Engineer: The target is a BON domain-containing protein from Rhodobacterales: MTKSRWHIARDGDTLTLSRLARARFDVSASTELPDGGRLAVAQQVRQDMWRALQTLRGFAPVVTVCRQGGVLHVTAGGQVDGPVAKAHVQAAIQGVLDDPTRRARWLRHANRGRAAA

The starting design is an 83-residue minibinder: SAEEQRRIENEELNEALDVKPWEKDLEEVVAGSREKGLRDDEDFLETLLEEARRLGNERAIRVVRELIRRFRRLVRRRRAAAQ

In silico complex, binder last:
């Protein structure tokens, strides 16, 4: 039984959550969110993106969250082994990132501790 | 500095774990994920536990251990219902 960790890397204002130690975007989409906990946002986005792309073979997810002036710039996607309809996959990721119901949930979870302060 | 970095890491871990709706989220995640997704989610919780231990964050350790227990219970219940 082999355990495989997720990787959390921090470089300045950017937090990267990745399945593999080297984070690579073969496919990606981006959005902006109001400020919140970077790791909390990355986790929420990871979950919703992975559920939307569960059938994509050879997909190693990556989420980056960069805080810039009270706004989070979020890029989601990752590495894909082999041929893939890149435009189709990127549109699916963008659809997750743009979904108002998901966005509202992410902000509630990411800001609960911060808002309660 | 190393001290500032650890402080930021602890703050972000606490933010990710101060979300009370984890209980509701785990139920939705387990219901909506295929088996590979369940492994990925369990591995993520284990990663948070490793981070909490590395940081010496006792409250986070307790919270993540409880989340892992609940996650595993929900997965077992789902698997039992599918048989």
């Amino acid at each position: 039984m082999t355990k495989s960790r997720w990787h959390i890397a921090r470089d300045g204002d950017t937090l990267t959550l990745s399945r593999l130690a080297r984070a690579r975007f073969d496919v990606s989409a981006s959005t902006e969110l109001p400020d919140g906990g970077r790791l909390a946002v990355a986790q929420q986005v990871r979950q919703d993106m992975w559920r939307a792309l569960q059938t994509l073979r050879g997909f190693a997810p990556v989420v980056t969250v960069c805080r810039q002036g009270g706004v989070l710039h979020v890029t989601a996607g990752g590495q894909v082994d082999g041929p893939v309809a890149k435009a189709h996959v990127q549109a699916a990721i963008q659809g997750v990132l743009d979904d108002p119901t998901r966005r509202a949930r992410w902000l509630r979870h990411a800001n609960r501790g911060r808002a309660a302060a | 500095s190393a001290e500032e970095q650890r402080r930021i890491e602890n703050e972000e871990l606490n933010e990710a774990l101060d979300v009370k709706p984890w209980e509701k989220d785990l139920e939705e995640v387990v219901a909506g994920s295929r088996e590979k997704g369940l492994r990925d989610d369990e591995d993520f919780l284990e990663t948070l536990l490793e981070e909490a231990r590395r940081l010496g964050n006792e409250r986070a350790i307790r919270v993540v251990r409880e989340l892992i227990r609940r996650f595993r219970r929900l997965v077992r219940r789902r698997r039992a219902a599918a048989q």

How does it sit?

Analyst: Three helices meet an arginine-rich surface. On helix 1, E12 forms salt bridges with target R10 and R38. Helix 2 lies against target Q43, Q47 and H109. On helix 3, F44 nestles among target W6, L17, Q43 and R46. All structures and binding outcomes here are computed, not measured.

Engineer: Does the binder bind better with I8L/D40S?

Analyst: No, predicted binding is about the same. Either residue at position 8 only grazes target R38. S40 keeps the backbone hydrogen bond to target W6 but loses the salt bridge to R19, which seems dispensable. The start remains our reference, the best design so far, on which each trial builds.

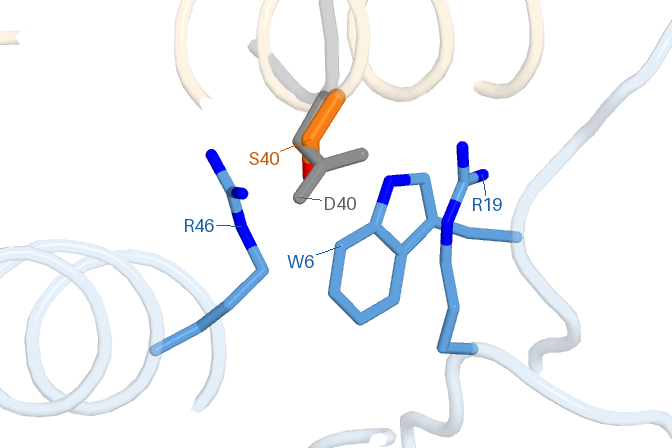
D40S, with the old side chain gray, the new one orange, and target W6, R19 and R46 blue. Dashes in these pictures mark polar contacts in a single prediction; the text counts only contacts that most of the models share.

Engineer: Could E12Y/F44Q cost the binder some grip?

Analyst: Yes, the modelled grip loosens greatly. Y12 loses both salt bridges and lies against target G36, G37 and R114. Polar Q44 makes hydrogen bonds but leaves the target's hydrophobic W6 and L17. Either loss could be responsible.

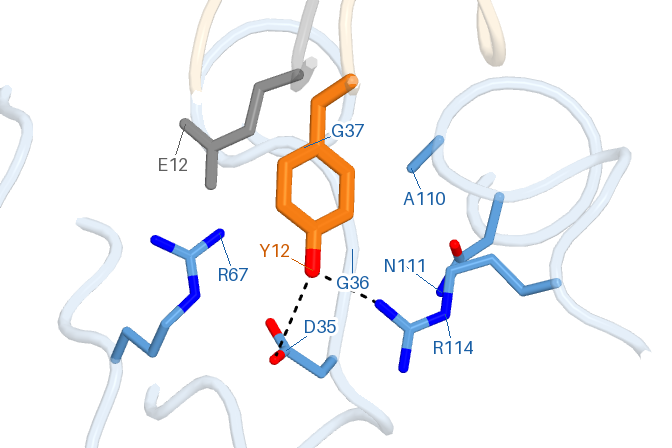
E12Y near target G36, G37 and R114, with the old binder laid onto the new pose.

Engineer: Is D25N/D43E bad news for binding?

Analyst: Neither good nor bad, by prediction. On helix 2, N25 gives up a hydrogen bond to target H109. On helix 3, the longer E43 preserves the charge and the salt bridge to target R19.

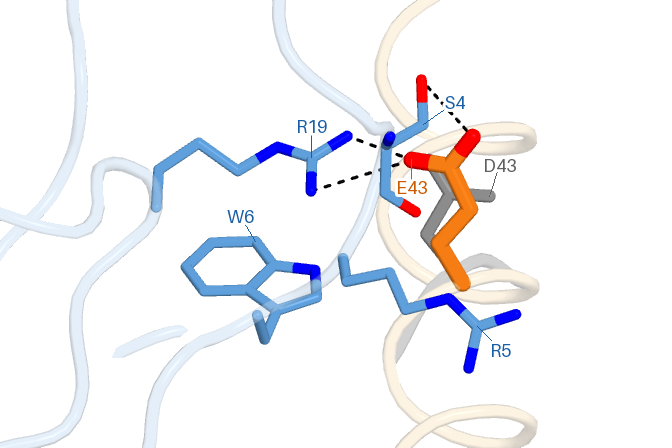
D43E beside target S4 and R19.

Engineer: What would you expect E12W/D40N to do to binding strength?

Analyst: Probably weaken it severely. W12 rests against target R10 and R38 but cannot pair with their charges, while N40 trades its salt bridge to target R19 for a hydrogen bond. Since removing the charge at 40 was tolerated earlier, position 12 is the likelier cause.

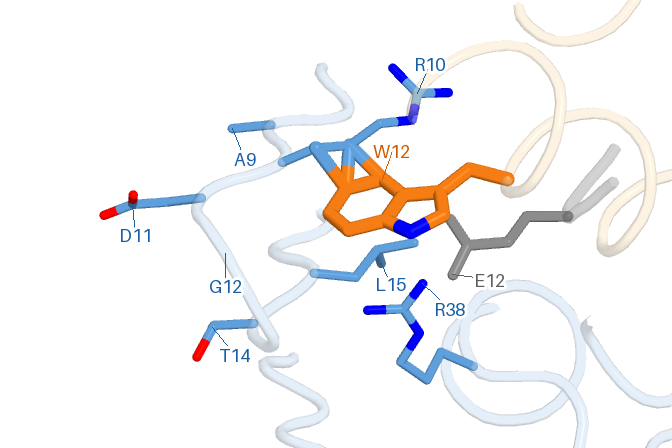
E12W beside target R10 and R38.

Engineer: Tell me whether E15F/F44D affects binding.

Analyst: It seems to: predicted binding weakens sharply. No reliable placement emerges, so the new contacts are unknown. The changes remove the acid that paired with target R114 and replace the ring against target W6 and L17 with a charge, both plausibly costly.

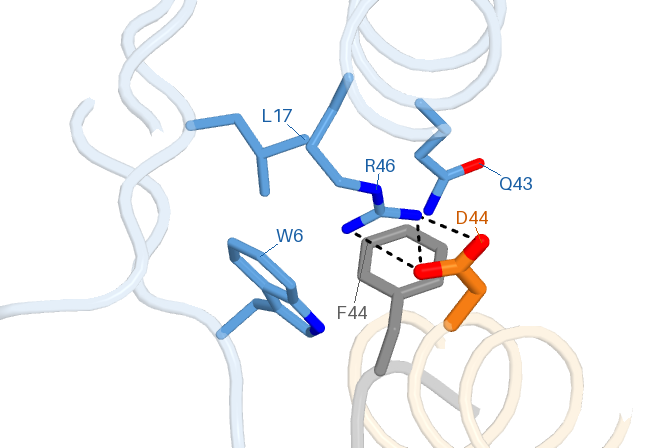
F44D with target W6, L17, Q43 and R46.

Engineer: Does D25S/F44L improve binding?

Analyst: No, it is computed to be much the same. S25 hydrogen-bonds to target Q47 instead of H109. L44 still meets target W6, Q43 and R46, suggesting that a hydrophobic side chain can serve here without being aromatic.

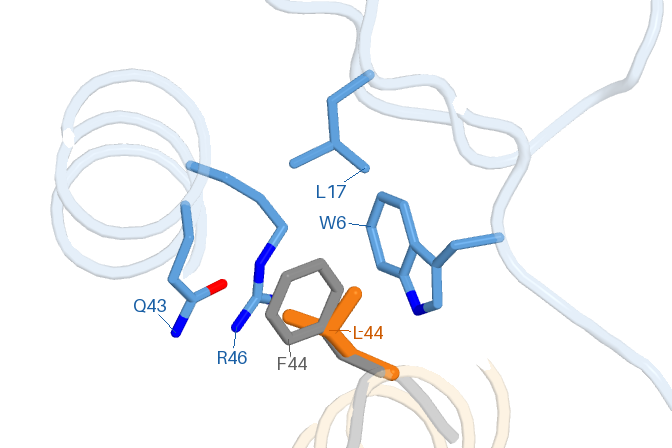
F44L among target W6, L17, Q43 and R46.

Engineer: Could E50K/E51T loosen the grip?

Analyst: No, the predicted grip holds. On helix 3, E50 only brushed target R5, and E51 leaned on target I8. Neither replacement keeps a lasting contact, so these positions appear peripheral.

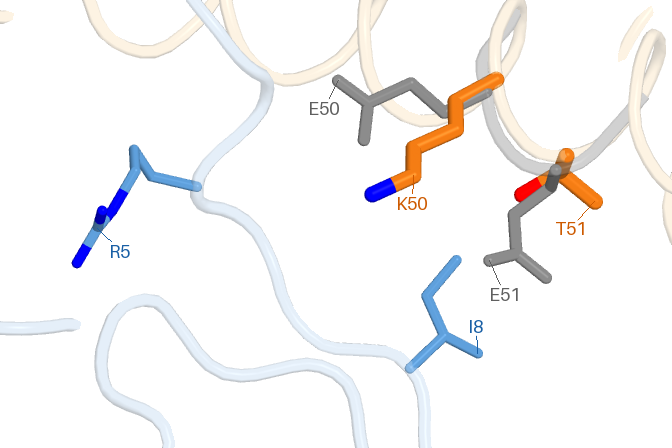
E50K/E51T with target R5 and I8.

Engineer: Would A16L/P21E be bad for binding?

Analyst: No, it is modelled as neutral. On helix 1, the larger L16 keeps target L39 and A40 and also reaches Q43. On helix 2, E21 only skims target H109, where proline rested against both H109 and R112.

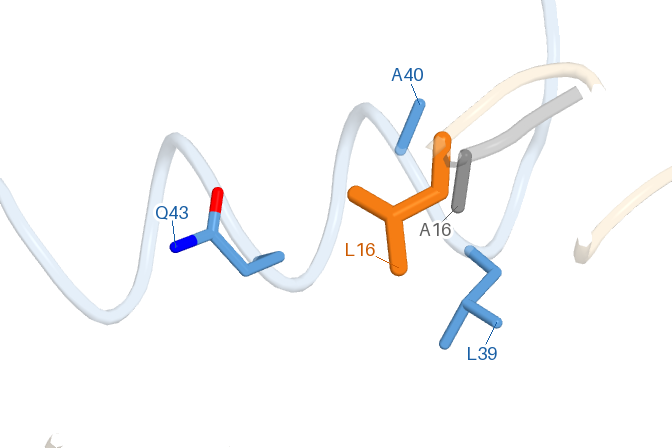
A16L beside target L39, A40 and Q43.

Engineer: What should A31K/D41E do to binding, if anything?

Analyst: It is expected to strengthen it, and this becomes the reference. E41, one carbon longer, keeps the salt bridge to target R46 and adds a hydrogen bond to Q47. Binder D25 also gains one to target Q44. Position 31 makes no persistent contact either way, so E41 is the likelier contributor, though it is not tested alone.

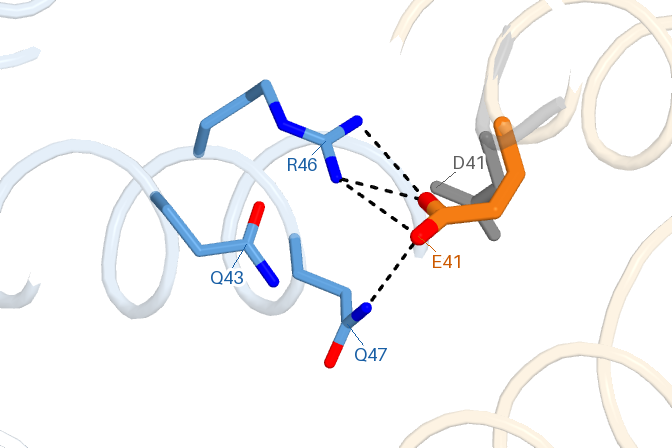
D41E beside target Q43, R46 and Q47.

Engineer: Does E23R/S33W affect binding?

Analyst: It doesn't appear to in the prediction. Position 23 stays off the target. In the loop, W33 spreads over target Q47, W50 and R51, but binder D25 and V29 each lose a contact, perhaps cancelling the gain.

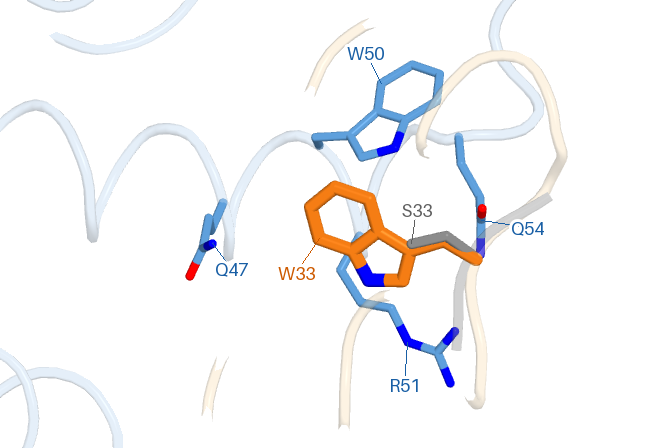
S33W beside target Q47, W50 and R51.

Engineer: Is binding better with E15D/D43I?

Analyst: No, about the same is predicted. D15 settles against target G37. I43 lies along target S4, R5, W6 and R19, and that packing may offset its lost salt bridge.

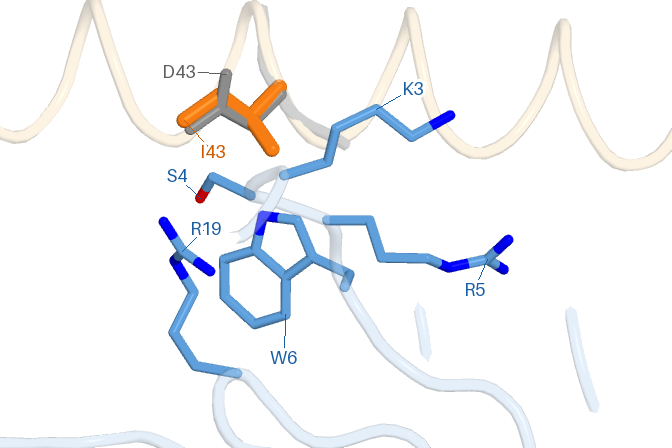
D43I beside target S4, R5, W6 and R19.

Engineer: Could P21E/D43E cost some grip?

Analyst: No, the modelled grip tightens, and both changes join the reference. E21 forms salt bridges with target R108 and R112, and E43 with target R5 as well as R19. Acids suit these basic patches, yet each change appeared earlier in a neutral pair, so the benefit may depend on the surrounding sequence.

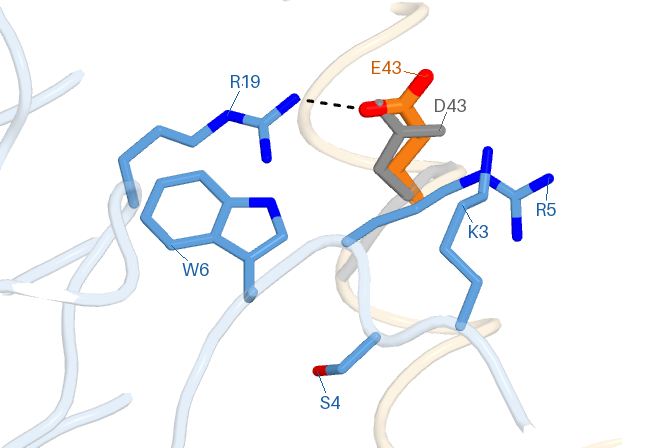
D43E with target R5 and R19.

Engineer: Is E21Q/E50L bad news?

Analyst: Neither good nor bad for predicted binding. Q21 loses both salt bridges but sits against target R105 and H109, while L50 lets go of target T2. A charge at 21 therefore seems optional.

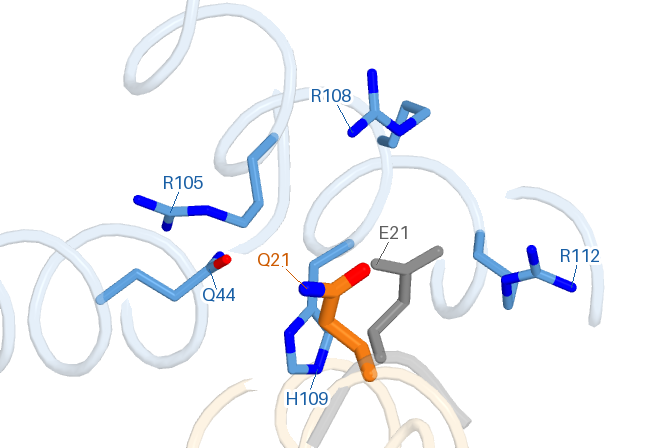
E21Q near target R105, R108, H109 and R112.

Engineer: What do you expect from D40K/E43G?

Analyst: Probably no change in binding. K40 retains the backbone hydrogen bond to target W6 but brings a positive charge near R19, and G43 forfeits the salt bridges to target R5 and R19. The contacts don't explain why this is tolerated.

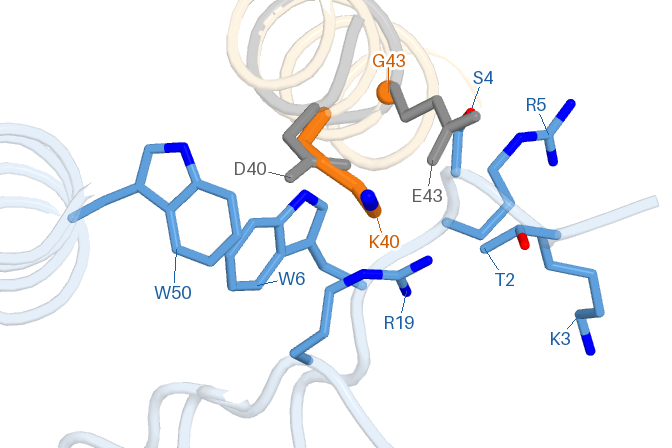
D40K/E43G with target R5, W6, R19 and W50.

Engineer: Tell me whether V29T/E41I matters for binding.

Analyst: It seems to: computed binding weakens. T29 hydrogen-bonds to target Q47, which valine rested against. I41 loses target R46 and Q47 altogether. That points to the acid at 41, although T29 may share the blame.

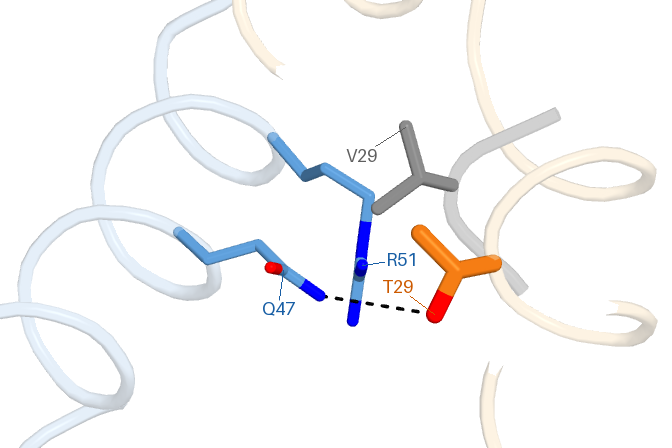
V29T near target Q47 and R51.

Engineer: Does the binder do better with E21P/D25R?

Analyst: No, predicted binding is worse. Restoring proline removes that position's salt bridges to target R108 and R112. R25 pairs with target D48, but abandons hydrogen bonds to Q44 and H109 and approaches the target's positive R51 and R105. Lost attraction and added repulsion may both count.

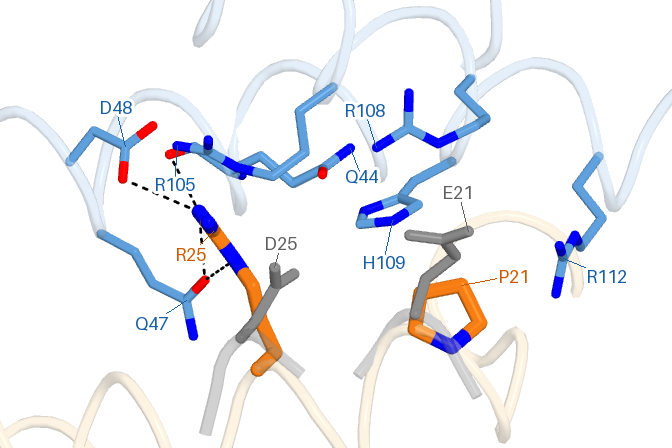
E21P/D25R with target Q44, D48, R105, R108, H109 and R112.

Engineer: Could E12D/D25F weaken the grip?

Analyst: No, the predicted grip stays as before, though the binder shifts. The shorter D12 exchanges its salt bridges for hydrogen bonds to the backbone of target R38, L39 and A40. F25 replaces hydrogen bonding with packing against target Q47 and W50. The new contacts may compensate for the old.

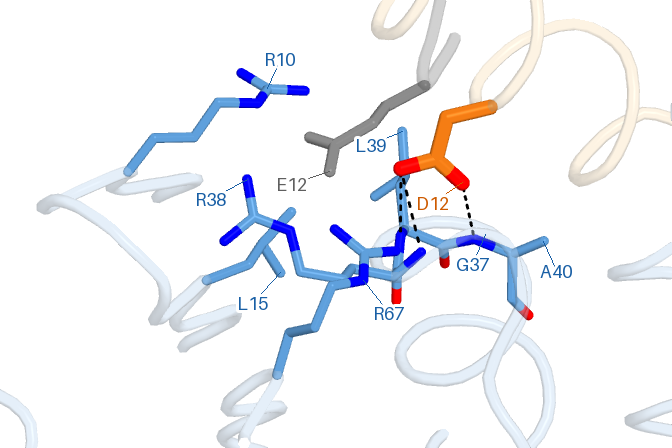
E12D beside target G37, R38, L39 and A40.

Engineer: Which design comes out best overall?

Analyst: The one carrying P21E/A31K/D41E/D43E, which has a confidently modelled interface and is predicted to bind better than the start: SAEEQRRIENEELNEALDVKEWEKDLEEVVKGSREKGLRDEEEFLETLLEEARRLGNERAIRVVRELIRRFRRLVRRRRAAAQ

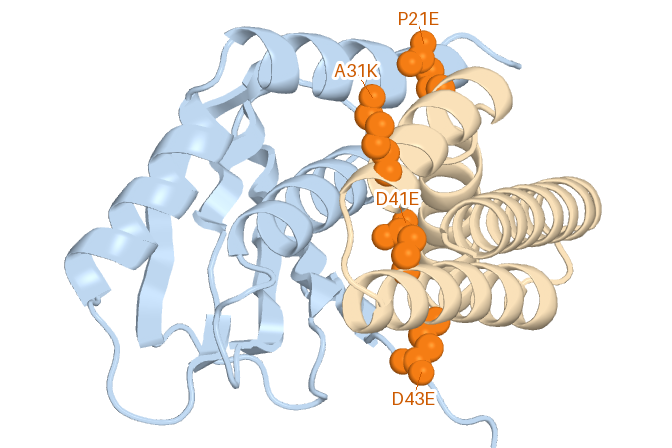
The final complex, with the target pale blue, the binder pale orange, and side chains that differ from the start as orange spheres.

Engineer: What does this target want from a binder?

Analyst: The predictions favor a hydrophobic anchor with acids around it, though paired changes make each assignment an inference. Binder position 44 suits phenylalanine or leucine against target W6. Position 12 suits glutamate or aspartate near target R38, and position 41 suits glutamate reaching target R46 and Q47. Glutamates at 21 and 43 help together, facing target arginines, yet each can be replaced. Positions 40, 50 and 51 appear tolerant, and 25 accepts several uncharged residues.

The predictions argue against bulky aromatics at 12, glutamine or aspartate at 44, a hydrophobic replacement at 41, and arginine at 25, close to the target's own positive charges.